The target is a Rho termination protein from Macrococcus, or possibly one domain of it. Its binding site lies toward the C-terminal end, where helices bearing both charged and hydrophobic side chains meet a neighbouring loop.

Target sequence: MAKTKLTGTVLTYWEDLQDNDRAYNMRDTFPHAEVGYEVTDERMHELASKHNKRGQKLININESAEETEEVTDPYADLTVTELKELAKERELEGYSKLNREDLIALLEK

Starting binder, a nanobody: QVQLVESGGGLVQPGGSLRLSCAASGFKFRLYNMTWVRQAPGKGPEWIAVIYMNGNIRRTDSTKGRFTISRDNAKNTLYLQMTSLKPEDTALYYCAKNYRGYNPHDIDYRGPGTQVTVSS

The two are predicted to dock like this:
Amino acid sequence: MAKTKLTGTVLTYWEDLQDNDRAYNMRDTFPHAEVGYEVTDERMHELASKHNKRGQKLININESAEETEEVTDPYADLTVTELKELAKERELEGYSKLNREDLIALLEK
Amino acid sequence: QVQLVESGGGLVQPGGSLRLSCAASGFKFRLYNMTWVRQAPGKGPEWIAVIYMNGNIRRTDSTKGRFTISRDNAKNTLYLQMTSLKPEDTALYYCAKNYRGYNPHDIDYRGPGTQVTVSS
Repeated sequence: MAKTKLTGTVLTYWEDLQDNDRAYNMRDTFPHAEVGYEVTDERMHELASKHNKRGQKLININESAEETEEVTDPYADLTVTELKELAKERELEGYSKLNREDLIALLEK
Repeated sequence: QVQLVESGGGLVQPGGSLRLSCAASGFKFRLYNMTWVRQAPGKGPEWIAVIYMNGNIRRTDSTKGRFTISRDNAKNTLYLQMTSLKPEDTALYYCAKNYRGYNPHDIDYRGPGTQVTVSS
């Protein structure tokens, strides 16, 4: 699954050698919904610049920026150990026996 | 000692691209949200984008998707990829460390900044 949250509009016909020569026509969306590799933000910008092997811009990055509104809890991927590391680095006290919910509440005070 | 050192600024023509970098040290980079802020001559600071500790981002609508924040936790480095640059993007660009997780504007430290000048 591609990890960039950007999309682009294809400016001219080209084939993506990294995706088994997938063809893109003018005004197609890049990346294709079934793209076969992880498309990074760096790849998007390379294709939107003249610094590629074709020497011309292949896409325009769409102005509709992806703002992920799906981030409901930035702490969700941190372990209790990592939350305690964060509390320690912030020089907070009283965190060693707190459960996850109380740890996050402490970090947000 | 928190340190944030921005680089990658410079003079660029309208329509050009730049990639800003920010080398971070003195804190556990991967455990913090990180932010880019800019300040144009004669204006107050403008929040540009945050990348959360989990890798998700939010960014200001004012740049119309031309700027992309990213991070490399293995290198303790924050990035701002800027494309389709315009004269109004001329500003001092600051790397910033956030403090609390929920509030994307909760900035704890700022670096000295790197100058980006967009001119013909």

Residues are numbered sequentially along each chain, with no antibody scheme. All structures and outcomes here are computed, and none has been checked by experiment. Each step alters the reference, meaning the best design so far, and is judged against it.

## Step 1: L31->Y

In the binder's CDR1, L31 rests against target L78 and L86. Would L31->Y make a stronger or a weaker candidate?

Much weaker, the prediction says, and leucine stays. No reliable binding arrangement emerges, perhaps because the larger ring is hard to fit into this version of the interface.

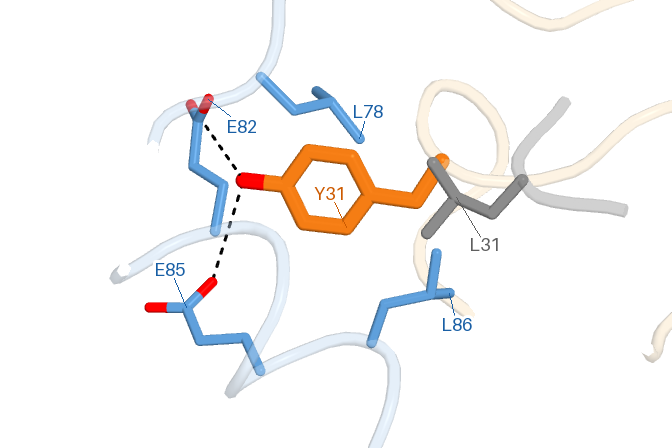
L31->Y, with the old side chain gray, the new one orange, and target L78, E82, E85 and L86 blue. Here and below, any dashes link polar atoms that lie close in one sampled model; the discussion ignores those that don't recur across predictions.

## Step 2: R30->G

Binder R30 forms salt bridges with target E82 and E85. Suppose R30->G were present: would this be a poorer binder?

Yes, it is predicted to be far poorer, and R30 is kept. The variant cannot be placed with confidence, probably because glycine offers the two glutamates neither charge nor packing.

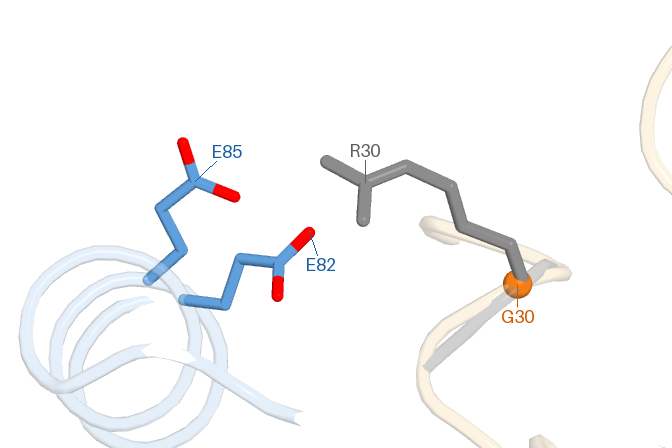
R30->G, laid onto the reference pose beside target E82 and E85.

## Step 3: Y99->Q

In CDR3, Y99 lies against target R90 and hydrogen-bonds to it through the binder's backbone. Could Y99->Q give a tighter hold?

No, the modelled hold is far looser, so tyrosine remains. The binding geometry becomes uncertain. Glutamine may be a poor replacement for a flat ring alongside arginine.

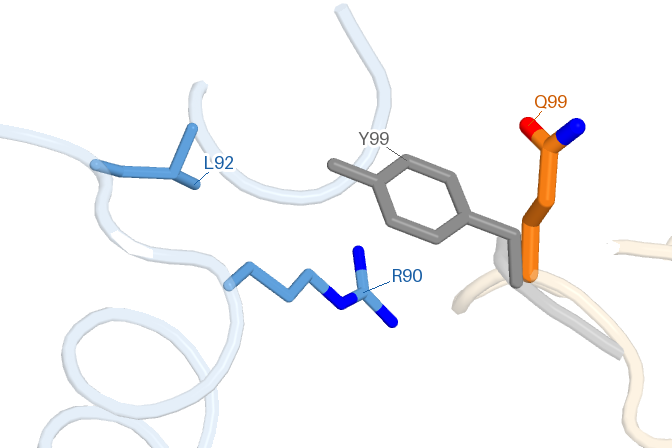
Y99->Q, laid onto the reference pose near target R90 and L92.

## Step 4: N56->L and Y99->W

N56 in CDR2 has no consistent partner, while binder Y99 meets target R90. How do N56->L and Y99->W together affect recognition?

Predicted recognition looks essentially the same, and neither is adopted. The binder shifts, L56 still lacks a steady partner, and W99 keeps both the packing and the backbone bond to R90. Another aromatic ring seems acceptable here.

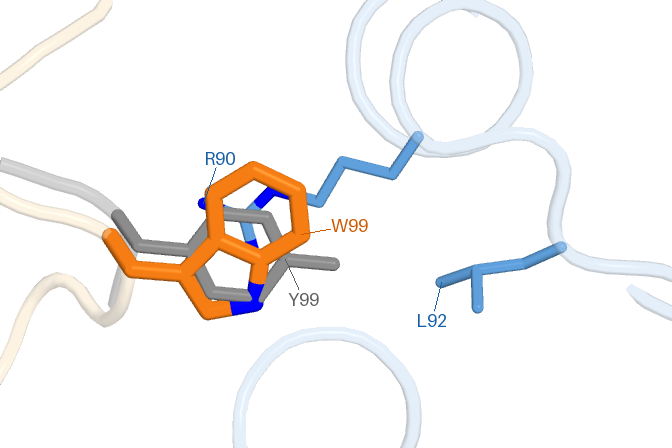
Y99->W beside target R90 and L92.

## Step 5: Y99->L and Y102->R

Binder Y99 touches target R90, while Y102 sits among target P74, Y75, I104 and E108. Would Y99->L with Y102->R make a stronger or a weaker candidate?

Far weaker, by prediction, so the reference stands. No dependable complex appears. Losing two aromatic rings is a plausible cause, though the substitutions cannot be judged separately.

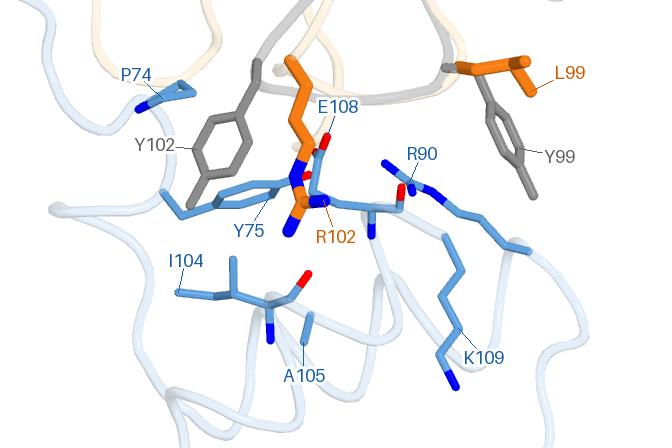
Y99->L and Y102->R on the reference pose, with target residues including P74, Y75, R90, I104 and E108.

## Step 6: L31->N

Suppose L31->N replaced the binder leucine that touches target L78 and L86. Would binding be poorer?

Yes, it is expected to be much poorer, and the substitution is dropped. The binder's placement is unresolved. A small polar amide probably suits these two leucines badly.

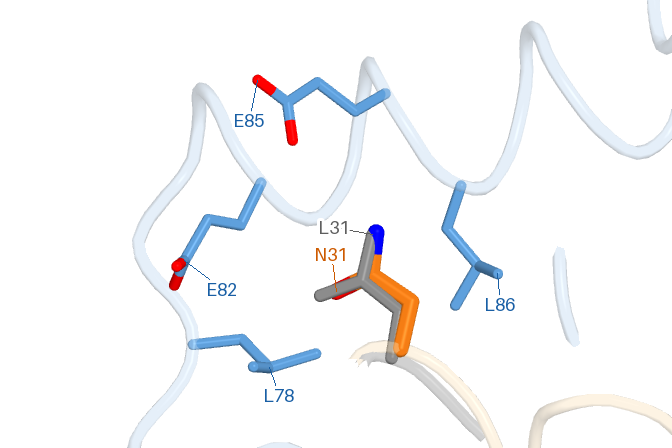
L31->N on the reference pose, near target L78, E82, E85 and L86.

## Step 7: G26->L

G26 in CDR1 only grazes target E89. Could G26->L tighten the hold?

No, the computed hold stays similar, and glycine is retained. L26 makes no lasting contact, although binder K28 gains packing against target E85. Position 26 appears peripheral.

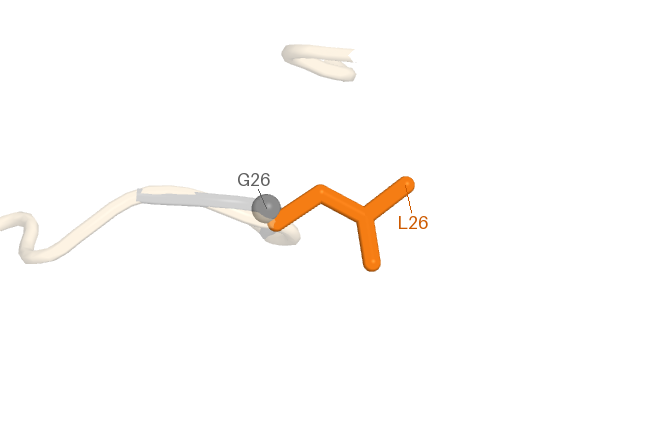
G26->L, with the old binder laid onto the new pose and no target residue close enough to draw.

## Step 8: L31->Y and Y52->H

Binder L31 meets target L78 and L86, and Y52 in CDR2 covers target V71 and P74. What happens to recognition with L31->Y and Y52->H?

Predicted recognition suffers badly, leaving the reference unchanged. There is no trustworthy arrangement to inspect. L31->Y alone is already very costly in this background, so histidine's share is unclear.

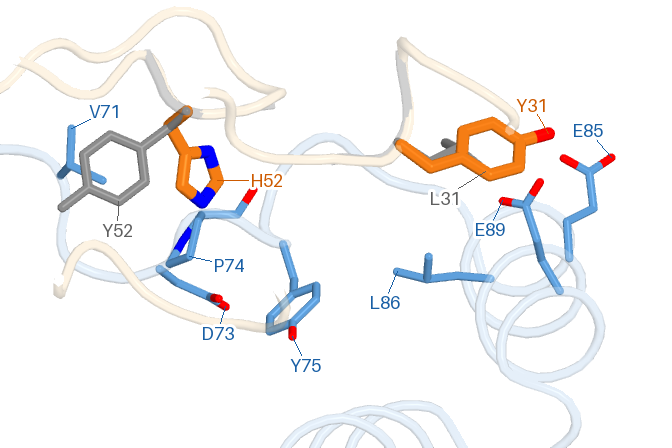
L31->Y and Y52->H on the reference pose, with target residues including V71, P74, E85 and L86.

## Step 9: Y102->F

Binder Y102 contacts target P74, Y75, I104 and E108. Would Y102->F be a stronger or a weaker candidate?

Weaker, the prediction suggests, so tyrosine stays. Although the ring survives, the binder finds no convincing placement. The missing hydroxyl apparently matters, but the reference's contacts do not show why.

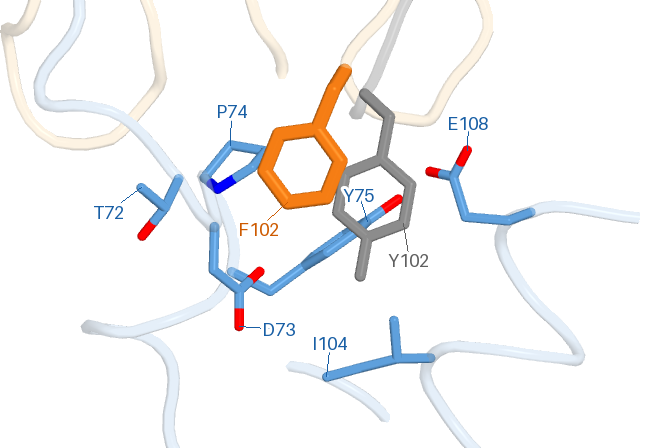
Y102->F on the reference pose, among target T72, D73, P74, Y75, I104 and E108.

## Step 10: G101->T

G101 in CDR3 hydrogen-bonds through its backbone to target Y75 and E108. Suppose G101->T were present: would the binder be poorer?

No, it is predicted to be better, and it becomes the reference. T101 nestles against target P74 and Y75, hydrogen-bonds to Y75 and keeps the backbone bond to E108. It probably fills space that glycine leaves empty.

Elsewhere, binder Y102 gains a hydrogen bond to target D73, and binder N103 gains one to the backbone of target R27. In exchange, binder L31 and M53 lose touch with target L86 and L78 respectively, and binder E46 nears the like-charged target E63.

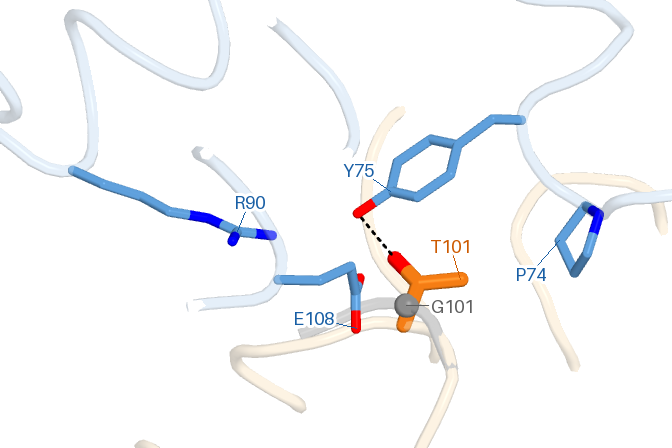
G101->T, with the old binder laid onto the new pose near target P74, Y75, R90 and E108.

## Step 11: L31->Y and M53->L

Binder L31 now touches target L78, and binder M53 touches target P74 and Y75. Could L31->Y with M53->L give a tighter hold?

Yes, the modelled hold is tighter, and both substitutions join the reference. Y31 spans target L78, E82 and L86 and hydrogen-bonds to E85, while L53 meets target P74 and L78. Binder N54 and N56 gain hydrogen bonds to target T72.

Given steps 1 and 8, tyrosine's value seems to depend on its surroundings. L53, T101 or both may let the ring fit, but no variant separates these possibilities.

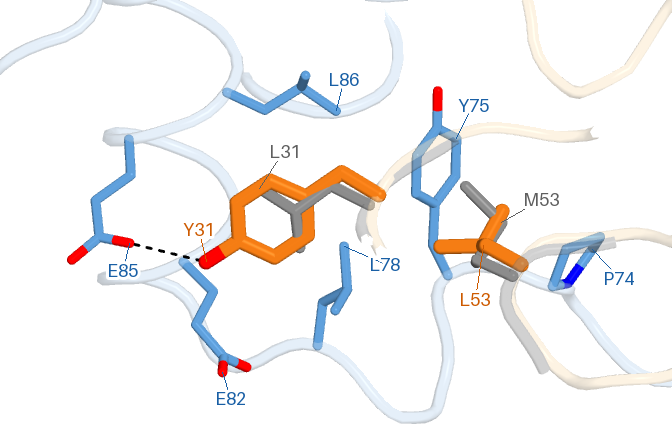
L31->Y and M53->L beside target P74, Y75, L78, E82, E85 and L86.

## Step 12: R59->Y

Binder R59 shares a backbone-to-backbone hydrogen bond with target E66. What does R59->Y do to recognition?

Computed recognition suffers, and arginine is kept. The binder moves, Y59 has no stable contact, and binder N54 loses its bond to target T72. These losses may outweigh the relief of parting binder D61 from the like-charged target E66.

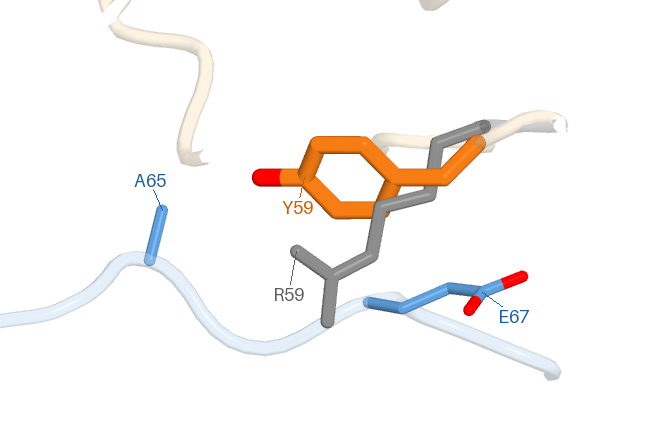
R59->Y, with the old binder laid onto the new pose near target A65 and E67.

## Step 13: Y99->D

Binder Y99 still leans on target R90. Would Y99->D make a stronger or a weaker candidate?

Far weaker, as modelled, so the reference holds. No well-defined complex results. Aspartate could in principle pair with arginine, but a broad ring seems more useful here than an opposite charge.

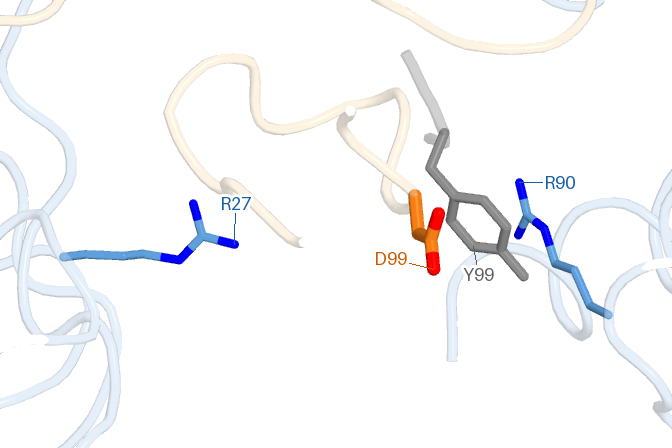
Y99->D with target R27 and R90.

## Step 14: K28->T

K28 in CDR1 lies along target E89 and bonds to it through the binder's backbone. Suppose K28->T were made: would binding be poorer?

No, better binding is predicted, and T28 is carried forward. It keeps the backbone bond and trades packing for a side-chain hydrogen bond to E89. The binder shifts, separating its D61 from target E66 and ending Y102's packing against target D73. The new bond and the eased repulsion may both help.

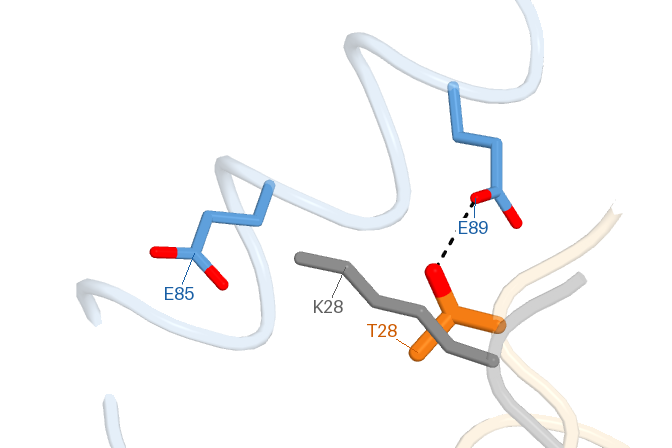
K28->T beside target E85 and E89.

## Step 15: Y102->N

Binder Y102 hydrogen-bonds to target D73 and presses against P74, Y75, I104 and E108. Could Y102->N tighten the hold?

No, a far looser hold is expected, and Y102 remains. The variant has no reliable placement. Asparagine is probably too small to cover this patch and reach D73.

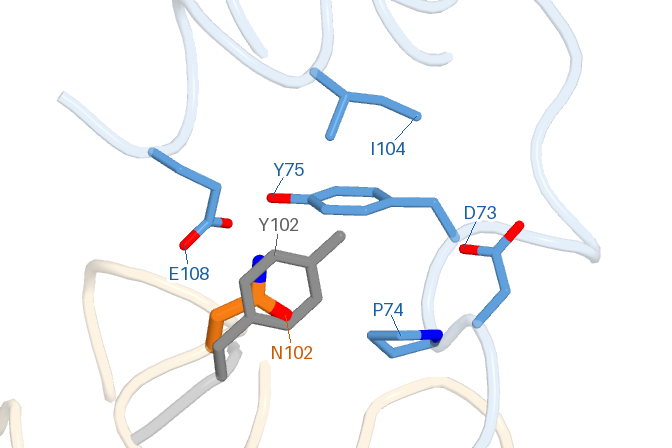
Y102->N among target D73, P74, Y75, I104 and E108.

## Step 16: T101->G and Y102->R

Binder T101 and Y102 together engage target D73, P74, Y75, I104 and E108. How does recognition respond to T101->G with Y102->R?

It suffers greatly in the prediction, and neither is kept. The new contacts cannot be established. The pair undoes the substitution from step 10 and replaces a well-packed ring with a flexible, charged chain, so both changes may contribute.

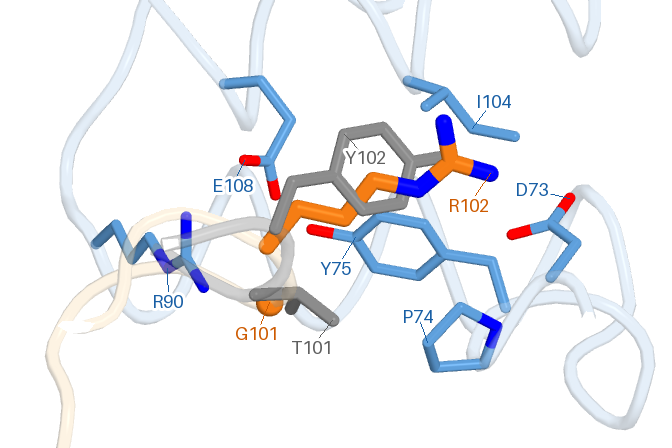
T101->G and Y102->R on the reference pose, near target D73, P74, Y75, R90, I104 and E108.

## Step 17: Y52->V

Binder Y52 rests on target P74. Would Y52->V be a stronger or a weaker candidate?

Weaker, by computation, so tyrosine is retained. Valine only brushes P74 and the binder shifts, losing Y31's packing against target E85 and Y102's bond to target D73. A ring against the proline probably helps orient the whole binder.

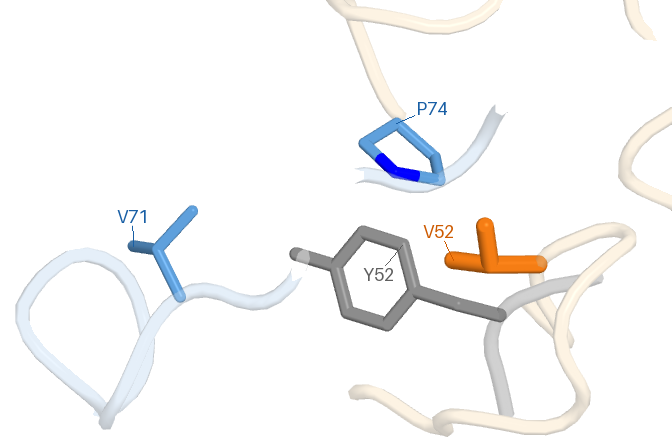
Y52->V beside target V71 and P74.

## Step 18: Y99->D

In the reference that now carries T28, Y99 retains its packing and backbone bond to target R90. Suppose Y99->D were present here: would the binder be poorer?

Yes, far poorer in the prediction, and the substitution is set aside. D99 keeps both contacts, but the binder shifts. Its Y32 gains packing against target R90, its R100 approaches that same positive residue, and its Y102 swaps packing on target P74 for D73. Charge repulsion and the altered fit of Y102 may explain the loss.

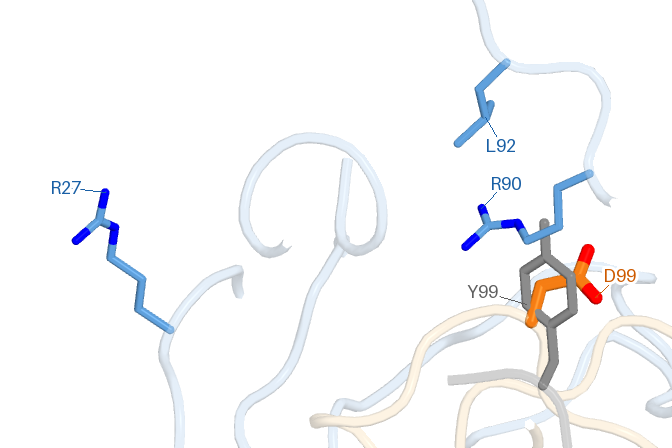
Y99->D with target R27, R90 and L92.

## The resulting design

The best design combines K28->T, L31->Y, M53->L and G101->T. It is predicted to bind far better than the start, and its interface is modelled with confidence.

Its sequence: QVQLVESGGGLVQPGGSLRLSCAASGFTFRYYNMTWVRQAPGKGPEWIAVIYLNGNIRRTDSTKGRFTISRDNAKNTLYLQMTSLKPEDTALYYCAKNYRTYNPHDIDYRGPGTQVTVSS

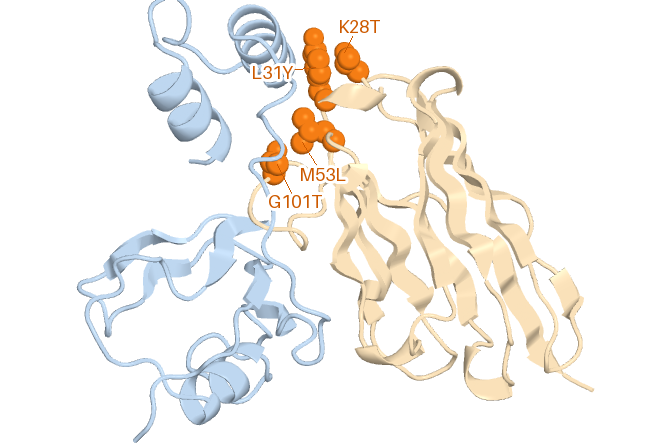
The whole final complex, with the target pale blue, the binder pale orange and side chains that differ from the start as orange spheres.

In CDR3, the predictions favor an aromatic ring at 99 against target R90, with tryptophan apparently serving about as well as tyrosine. They favor threonine at 101 against target P74 and Y75, and tyrosine at 102 to cover target P74, Y75, I104 and E108 while bonding to D73.

In CDR1, they favor partners for the target's glutamates: threonine at 28 for E89, which the unvaried binder Y32 also engages, and arginine at 30 for E82. Tyrosine at 31 reaches target E85, L78 and L86, but is favored only in the designs that also carry L53 and T101. In CDR2, the preferred design sets Y52 and L53 against target P74, with N54 and N56 bonding to target T72.

The predictions argue against giving up the rings at binder positions 52, 99 and 102, removing the hydroxyl at 102, or placing glycine at 30, asparagine at 31 or tyrosine at 59. They also disfavor aspartate at 99, even though it faces an arginine.